# Side-chain replacements in a nanobody against a bacterial epimerase

The target was a putative bacterial N-acetylmannosamine-6-phosphate 2-epimerase.

Target sequence: MSFFNKIRGTFIVSCQALENEPLHSSEIMSKMAKAAQEGGADAIRANSVKDIKAIKQEIDLPIIGIIKRDYSDSNIFITATKRELDELFSAPVDMIALDATMRKRPRGESLEEMVEYVKKHKPEIELMADISTIEEGVRAEQIGFDCVSTTLIGYTDETVGKAVFDDEFDILKKMKEKLSVPIVAEGKLNSPELAKSALNYGADYVVVGSAITRPQLITARFKKSISE

Starting nanobody, numbered sequentially along the chain: EVQLVESGGGLVKPGGSLRLSCAASGFTLLLADLFWFRQAPGKEREFVSAILGYGFTYYADSVKGRFTISRDNAKNSLYLQMNSLRAEDTAVYYCVTMKYKKVKPDFYWGQGTLVTVSS

Predicted structure:
């Protein structure tokens, strides 16, 4: 059964805490995912095999897996190489998300070859393309990704300062016109109103991360407003 | 008000090193995406490096491996360590932050600090 047949709504919560964050713990991330499920999340996006395994023990939602890892020869950090794919194959994921930008991958790896690698070894796992531009989304669909996500808008050289909601979500409207695969809106959707607007303007699903799962940032937003 | 003040620029020989600092006030670094940009004489401003989220870093291809961005949240300061400097690194370097007001991005730029790489 595909990820899109398993997911019962449009709302995905990203449960991640990196090594230098206060809540960095697979146990804490599993409880964060359980809280998100109680709050109505329809799927979970999670980083690392350890976190994914812990989360899956606590919830029965579909899981999108990634591995964030830095490489000295590339700015790609989301599921950058076949190494990360091999690790994720050992985890109970329904979908893997990869950086699908045009940027150079570590160790000279090819995005097309990585997609072929998943199709060969784990054809039951579906693929999400994390993109920064419409052109990257079109390429990702052509290569065989099962959906396209706006995750990397603002995180590449050519998109510095941009966000998915720019110009009344113009990028989502254009993606809806050009792509046949489901469209996922992710990135800086920091309010319920923004997340709902993304769906209204063409996204099929929405992912919310730090606005739900990073209390240190939620606290800072309150403090900023109170201090103004 | 948001203010960014760069320092640490100067004259250095090719192969040398400099460390740039950016003192921030009027906001906390934890909330902000933080950037270094540069502008060489007669050229447009170009991206150099960013520190995003909880410390994930991103670099222009021309500086990756030679430059290191970092921040100190306690001192409310952003840094750029520049090693193996080349003549083409000569530029005014700007510290930049971005904030969103609702759906509208707002960029805040420092005044810049000059780095000159010359024999």
């Amino acid at each position: 059964m595909s990820f899109f047949n398993k997911i019962r709504g449009t709302f995905i919560v990203s449960c991640q805490a990196l090594e230098n964050e206060p809540l960095h713990s697979s146990e804490i991330m599993s409880k964060m995912a359980k809280a998100a499920q109680e709050g109505g999340a329809d799927a979970i996006r999670a980083n690392s095999v350890k976190d994914i395994k812990a989360i899956k023990q606590e919830i029965d939602l579909p899981i999108i897996g990634i591995i964030k890892r830095d490489y000295s020869d590339s700015n790609i950090f989301i599921t950058a190489t076949k190494r990360e794919l091999d690790e994720l194959f050992s985890a109970p994921v329904d979908m893997i998300a990869l950086d699908a930008t045009m940027r150079k991958r570590p160790r000279g790896e090819s995005l097309e070859e990585m997609v072929e690698y998943v199709k060969k070894h784990k054809p039951e796992i579906e693929l999400m393309a994390d993109i920064s531009t419409i052109e990257e989304g079109v390429r990702a669909e052509q290569i065989g990704f099962d959906c396209v996500s706006t995750t990397l808008i603002g995180y590449t050289d050519e998109t510095v300062g941009k966000a998915v909601f720019d110009d009344e979500f113009d990028i989502l409207k254009k993606m809806k016109e050009k792509l046949s695969v489901p469209i996922v809106a992710e990135g800086k959707l920091n309010s319920p109103e923004l997340a709902k607007s993304a769906l209204n303007y063409g996204a099929d699903y929405v992912v919310v991360g730090s606005a739900i799962t990073r209390p240190q940032l939620i606290t800072a937003r309150f403090k900023k407003s109170i201090s103004e | 008000e948001v203010q960014l003040v760069e320092s640490g620029g100067g004259l250095v020989k090719p192969g040398g090193s400099l460390r740039l600092s950016c003192a921030a006030s009027g906001f906390t670094l934890l909330l902000a995406d933080l950037f270094w940009f540069r502008q060489a004489p007669g050229k447009e401003r170009e991206f150099v490096s960013a520190i995003l989220g909880y410390g994930f870093t991103y670099y222009a291809d021309s500086v990756k491996g030679r430059f290191t961005i970092s921040r100190d949240n306690a001192k409310n300061s952003l840094y750029l360590q520049m090693n193996s400097l080349r003549a083409e690194d000569t530029a005014v370097y700007y510290c930049v932050t971005m904030k969103y007001k609702k759906v509208k991005p707002d960029f805040y730029w420092g005044q810049g600090t000059l780095v000159t790489v010359s024999s």

All structures and binding effects described here were computed, and experiments might show something different.

## Round 1: Y58W

Y58W, in the binder's CDR2, was predicted to boost binding. The starting nanobody could not be placed reliably on the target, so the contacts of Tyr58 were unknown. The variant took up a defined position, with Trp58 resting against target Tyr155. The broader indole ring probably covered this target loop better than a phenol could. The variant became the working design.

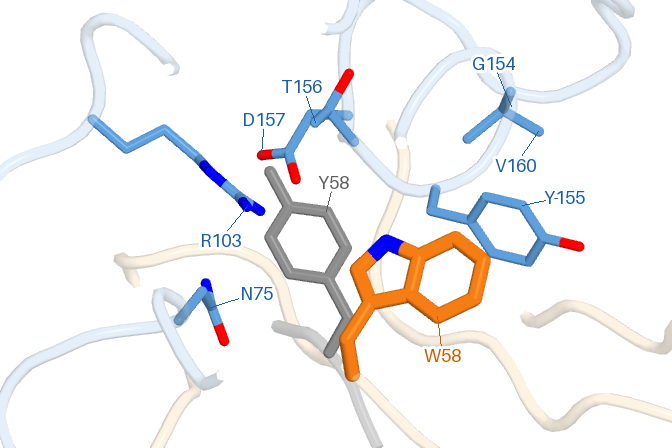
Y58W beside target Asn75, Tyr155, Thr156, Asp157 and Val160, with the old side chain in gray, the new one in orange and target residues in blue. Throughout, dashed lines are the polar contacts of just the one model drawn; the discussion ignores those that don't recur across predictions.

## Round 2: F56W

F56W, also in CDR2, left predicted binding about the same. Binder Phe56 lay against target Phe77. Tryptophan kept that contact and also reached target Leu18 and Lys68, while binder Asp61 lost its hydrogen bond to target Asn75. Either aromatic side chain seemed adequate, and touching more of the target brought no net benefit. Phe56 was retained.

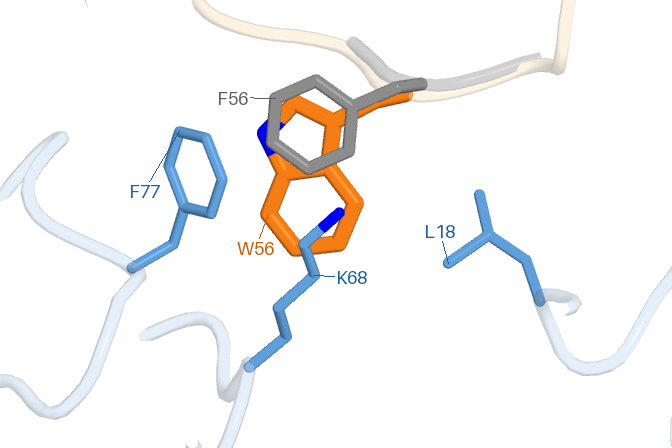
F56W with target Leu18, Lys68 and Phe77.

## Round 3: Y54R

The CDR2 replacement Y54R produced a large predicted loss. Binder Tyr54 had packed against target Leu18, Arg214 and Leu217, whereas the arginine variant had no dependable binding geometry. A positive charge placed near target Arg214 may have been repelled, although there was no reliable structure to support this. The working design kept Tyr54.

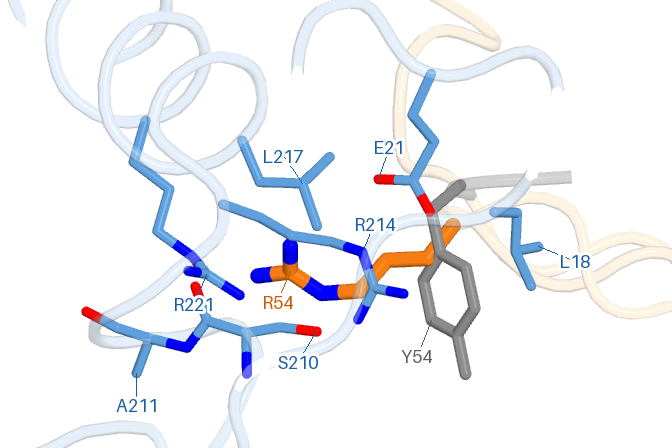
Y54R laid onto the earlier design's pose, near target Leu18, Glu21, Arg214, Leu217 and Arg221.

## Round 4: Y59T

Y59T, in CDR2, was essentially neutral in silico. Binder residue 59 formed a hydrogen bond to target Asn75 through its backbone, which threonine could supply as readily as tyrosine. Elsewhere, binder Trp58 gained contact with target Thr156, and binder Phe107 lost contact with target Val160. The replacement was not carried forward.

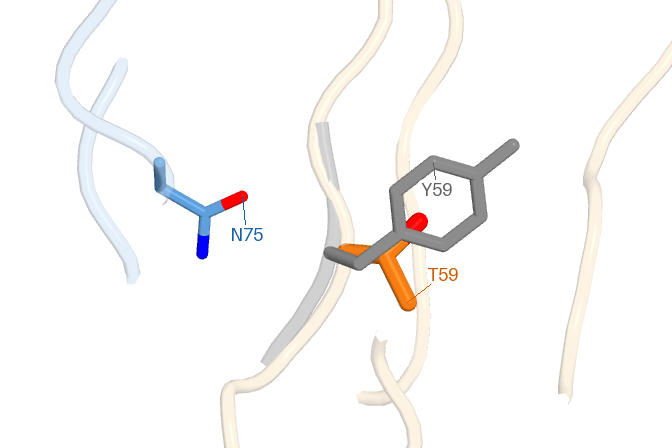
Y59T next to target Asn75.

## Round 5: F35E

F35E, in CDR1, was predicted to diminish binding sharply. Binder Phe35 had covered target Val160, and with glutamate in its place no trustworthy complex emerged. Burying a carboxylate is costly because it must shed water, and a valine side chain offers no polar partner in return. That cost, together with the missing ring, probably explained the result. Phe35 stayed.

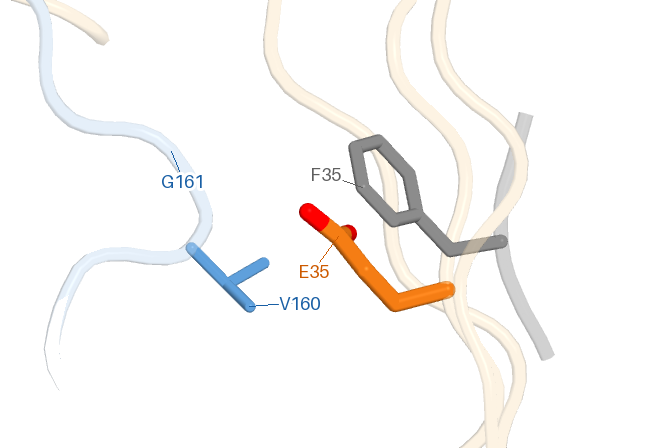
F35E with target Val160 and Gly161.

## Round 6: D33Y

The CDR1 variant D33Y underperformed the working design by a wide margin in silico. Binder Asp33 had formed a salt bridge with target Lys188, but the position of the tyrosine variant on the target was uncertain. Tyrosine both removed the negative charge and added bulk, so lost pairing, crowding or both could have been responsible. Asp33 was kept.

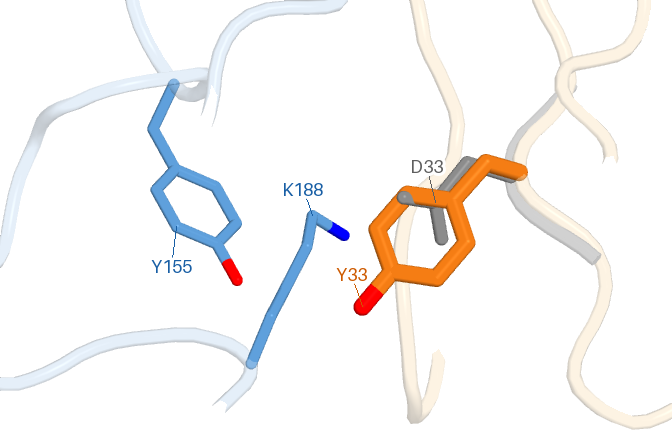
D33Y superimposed on the earlier design's pose, beside target Tyr155 and Lys188.

## Round 7: V103I

V103I, in CDR3, made no appreciable difference to predicted binding. Both valine and isoleucine leaned on target Phe165. The two are hydrophobic and branch close to the backbone, and one extra carbon apparently did little to change the fit against the ring. The working design retained Val103.

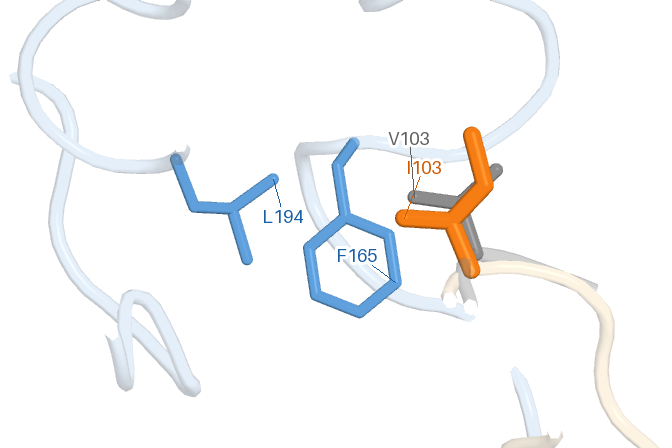
V103I near target Phe165 and Leu194.

## Round 8: F56S

A large predicted loss followed the CDR2 replacement F56S. Serine removed the ring that had met target Phe77, and the nanobody no longer had a well-defined place on the target. Since tryptophan had been tolerated here, the position appeared to need a substantial nonpolar face, with some freedom in its shape. Phe56 remained.

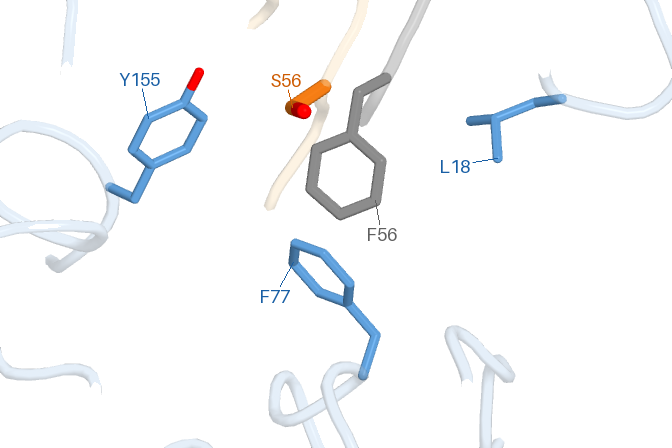
F56S with target Leu18, Phe77 and Tyr155.

## Round 9: W58R

W58R, in CDR2, was predicted to diminish binding. Where tryptophan had packed against target Tyr155, arginine hydrogen-bonded to that residue's backbone, touched target Thr156 and Asp157, and formed a salt bridge with Asp157. It also came close to the like charge of target Arg103.

Elsewhere, binder Phe56 gained contact with target Lys68, but binder Phe47, Tyr54 and Asp61 lost their respective interactions with target Val160, Leu18 and Asn75. The salt bridge apparently could not repay the lost packing and nearby repulsion, and Trp58 was kept.

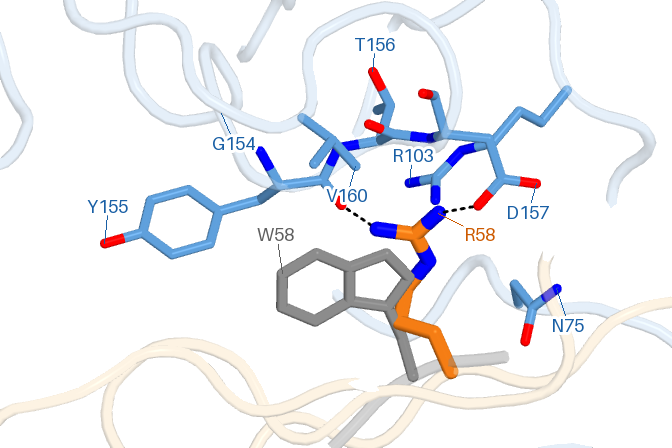
W58R among target Arg103, Tyr155, Thr156 and Asp157.

## Round 10: V103M

V103M, in CDR3, gave a predicted gain. Methionine met target Phe165, just as valine had, so the contacts alone did not explain the difference. Its longer, unbranched side chain may have settled against the ring in a way that neither valine nor isoleucine could. Met103 joined Trp58 in the working design.

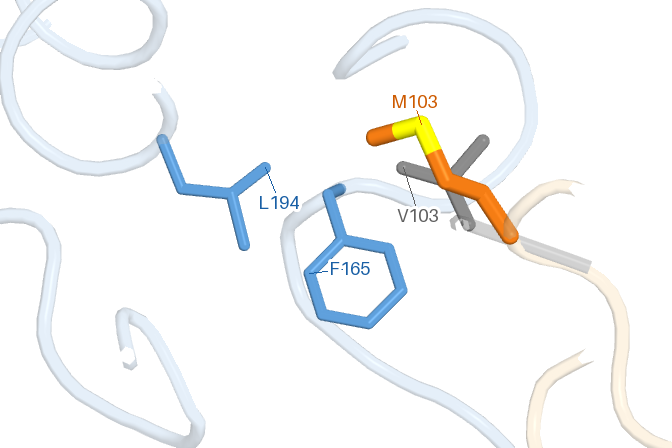
V103M beside target Phe165 and Leu194.

## Round 11: L31Y

The CDR1 variant L31Y underperformed in silico. Binder Leu31 had fitted along a target helix, against Leu217, Ala220, Arg221 and Lys224. Tyrosine kept the first two and added Gln216, but gave up Arg221 and Lys224. Neighbouring binder Leu30 also lost contact with target Leu217. The long, rigid ring seemed less suited to this helical surface, and Leu31 stayed.

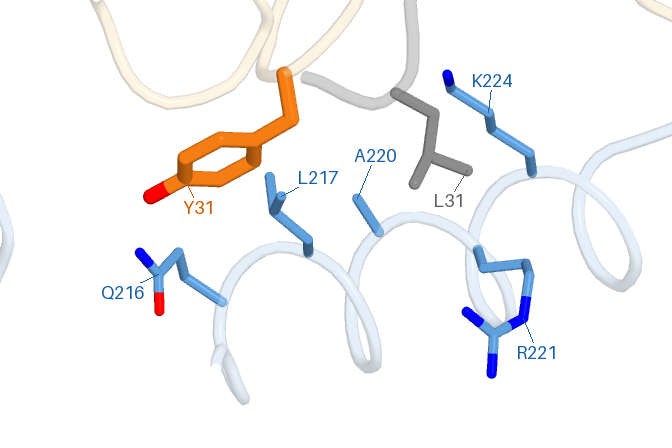
L31Y with target Gln216, Leu217, Ala220, Arg221 and Lys224.

## Round 12: Y54D

Y54D, in CDR2, outperformed the working design in silico. Tyrosine's packing against target Leu18, Arg214 and Leu217 gave way to a hydrogen bond with target Tyr155 and a backbone hydrogen bond with Arg214. A small acidic residue plausibly suited the positive surroundings of Arg214, in keeping with the large predicted loss for arginine here.

The change also spread across the interface. Binder Trp58 gained a hydrogen bond to target Asp157, binder Leu30 and Leu31 both left target Leu217, and Leu30 reached target Lys223 and Lys224. Some of the benefit may have come from these adjustments. Asp54 was carried forward.

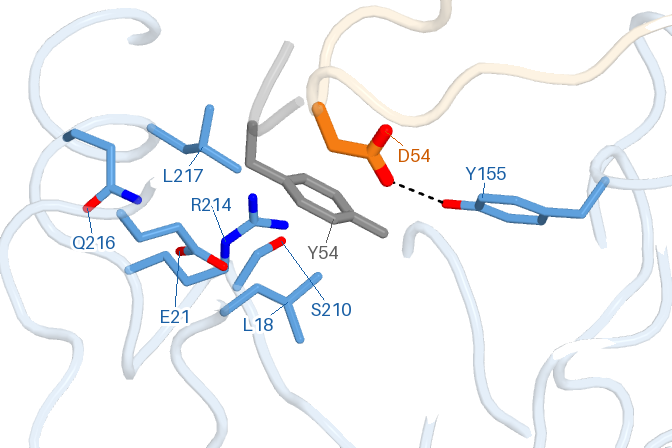
Y54D among target Leu18, Tyr155, Arg214 and Leu217.

## Round 13: M103F

With M103F in CDR3, predicted binding was largely unchanged. Phenylalanine preserved the contact with target Phe165 and extended to target Leu194, without a clear advantage. Across the variants tried, this position seemed to prefer a hydrophobic side chain with more reach than valine or isoleucine, whether aromatic or not. Met103 was retained.

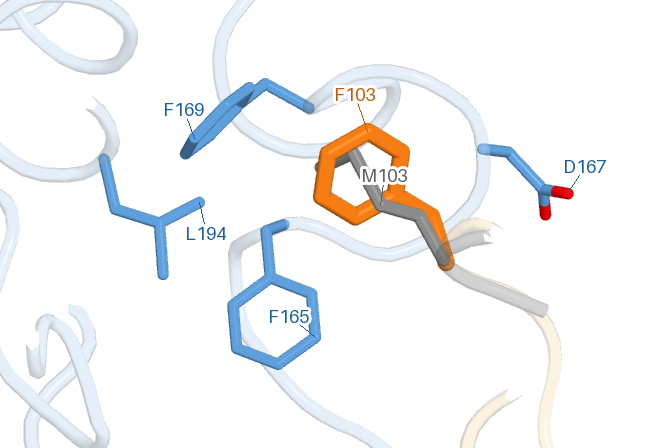
M103F near target Phe165, Asp167, Phe169 and Leu194.

## Round 14: D54W

D54W, in CDR2, brought a predicted loss. Tryptophan still hydrogen-bonded to target Tyr155, and it packed against both that residue and target Leu217, but the backbone hydrogen bond to target Arg214 disappeared. Aspartate had now ranked above both tyrosine and tryptophan, suggesting that small size or negative charge mattered more here than aromatic surface. Asp54 stayed.

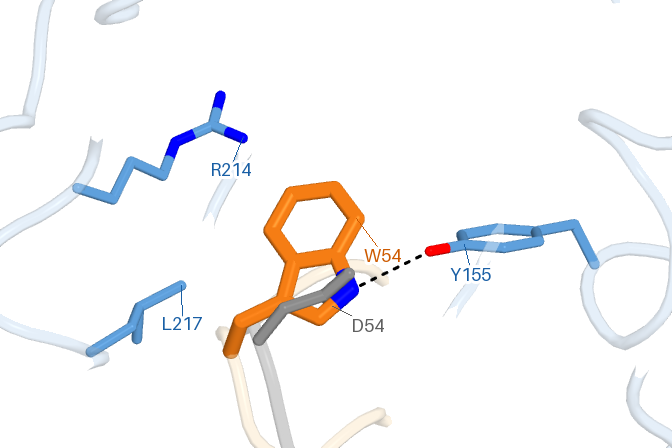
D54W with target Tyr155, Arg214 and Leu217.

## Round 15: L52D

The CDR2 replacement L52D was predicted to diminish binding. Binder Leu52 had rested on target Tyr155, and aspartate kept that contact while adding a hydrogen bond. Nearby, binder Asp54 exchanged its hydrogen bonds to target Tyr155 and Arg214 for a salt bridge with Arg214 and contact with target Leu217. Binder Asp61 regained its hydrogen bond to target Asn75, while binder Trp58 lost its own to target Asp157.

These mixed changes offered no single explanation. A second carboxylate may have competed with Asp54 for the tyrosine, or been costly to bury. Leu52 was kept.

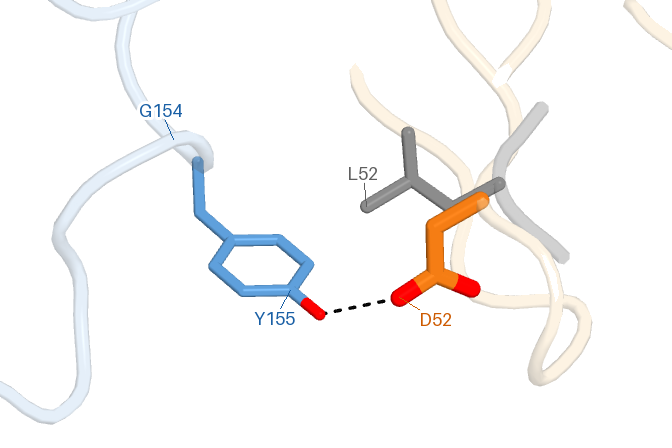
L52D beside target Gly154 and Tyr155.

## Round 16: W58S

W58S, in CDR2, underperformed in silico. In the working design, Trp58 spanned target Asn75, Tyr155, Thr156 and Val160 and hydrogen-bonded to Asp157. Serine made no persistent contact with the target, presumably because it was too short. New packing between binder Asp54 and target Tyr155 did not compensate, and Trp58 was retained.

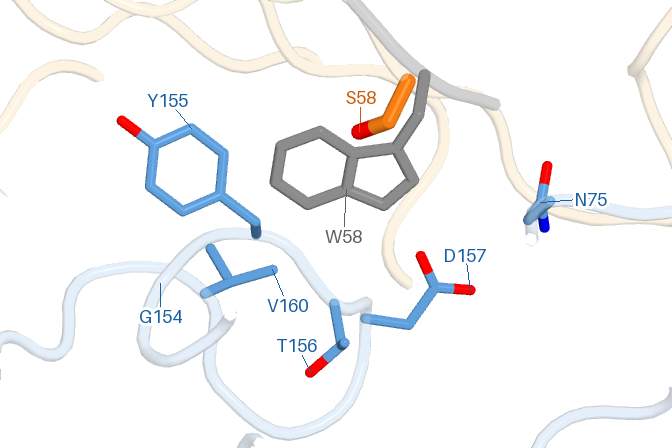
W58S with target Asn75, Tyr155, Thr156, Asp157 and Val160.

## The resulting design

The best design of the series was Y54D+W58-containing CDR2 paired with Met103, or Y54D+Y58W+V103M relative to the start. It far outperformed the starting nanobody in silico, and its interface was predicted with confidence.

Final sequence: EVQLVESGGGLVKPGGSLRLSCAASGFTLLLADLFWFRQAPGKEREFVSAILGDGFTWYADSVKGRFTISRDNAKNSLYLQMNSLRAEDTAVYYCVTMKYKKMKPDFYWGQGTLVTVSS

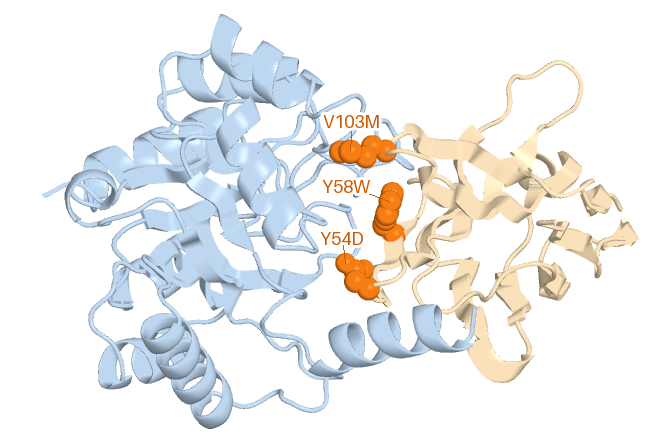
The whole final complex, with the target in pale blue, the binder in pale orange and the side chains of Y54D+Y58W+V103M as orange spheres.

## What the target wants from a binder

The predictions favored hydrophobic cover for the target loop running from Tyr155 to Asp166. Binder Leu52, Phe56 and Trp58 gathered around target Tyr155, while Phe35, Trp58 and the framework residues Phe37 and Phe47 met target Val160. Tryptophan was the best residue tried at binder position 58. Position 56 accepted phenylalanine or tryptophan against target Phe77, and position 103 did best with methionine or phenylalanine against target Phe165. On the target helix around Ala220, leucine was preferred to tyrosine at binder position 31.

Aspartate was favored where the target presented a positive charge, at binder position 33 opposite Lys188 and position 54 near Arg214. Binder position 59 bonded through its backbone and tolerated threonine. Binder Lys64 and Tyr100 added hydrogen bonds around target Asn75 and Asp166, respectively, but were never varied.

The predictions argued against acidic residues at the packing positions 35 and 52, serine at 56 or 58, arginine at 54 or 58, and bulky rings in place of Asp33 or Asp54. An added contact or salt bridge did not by itself ensure a predicted gain, and had to be weighed against the interactions it displaced.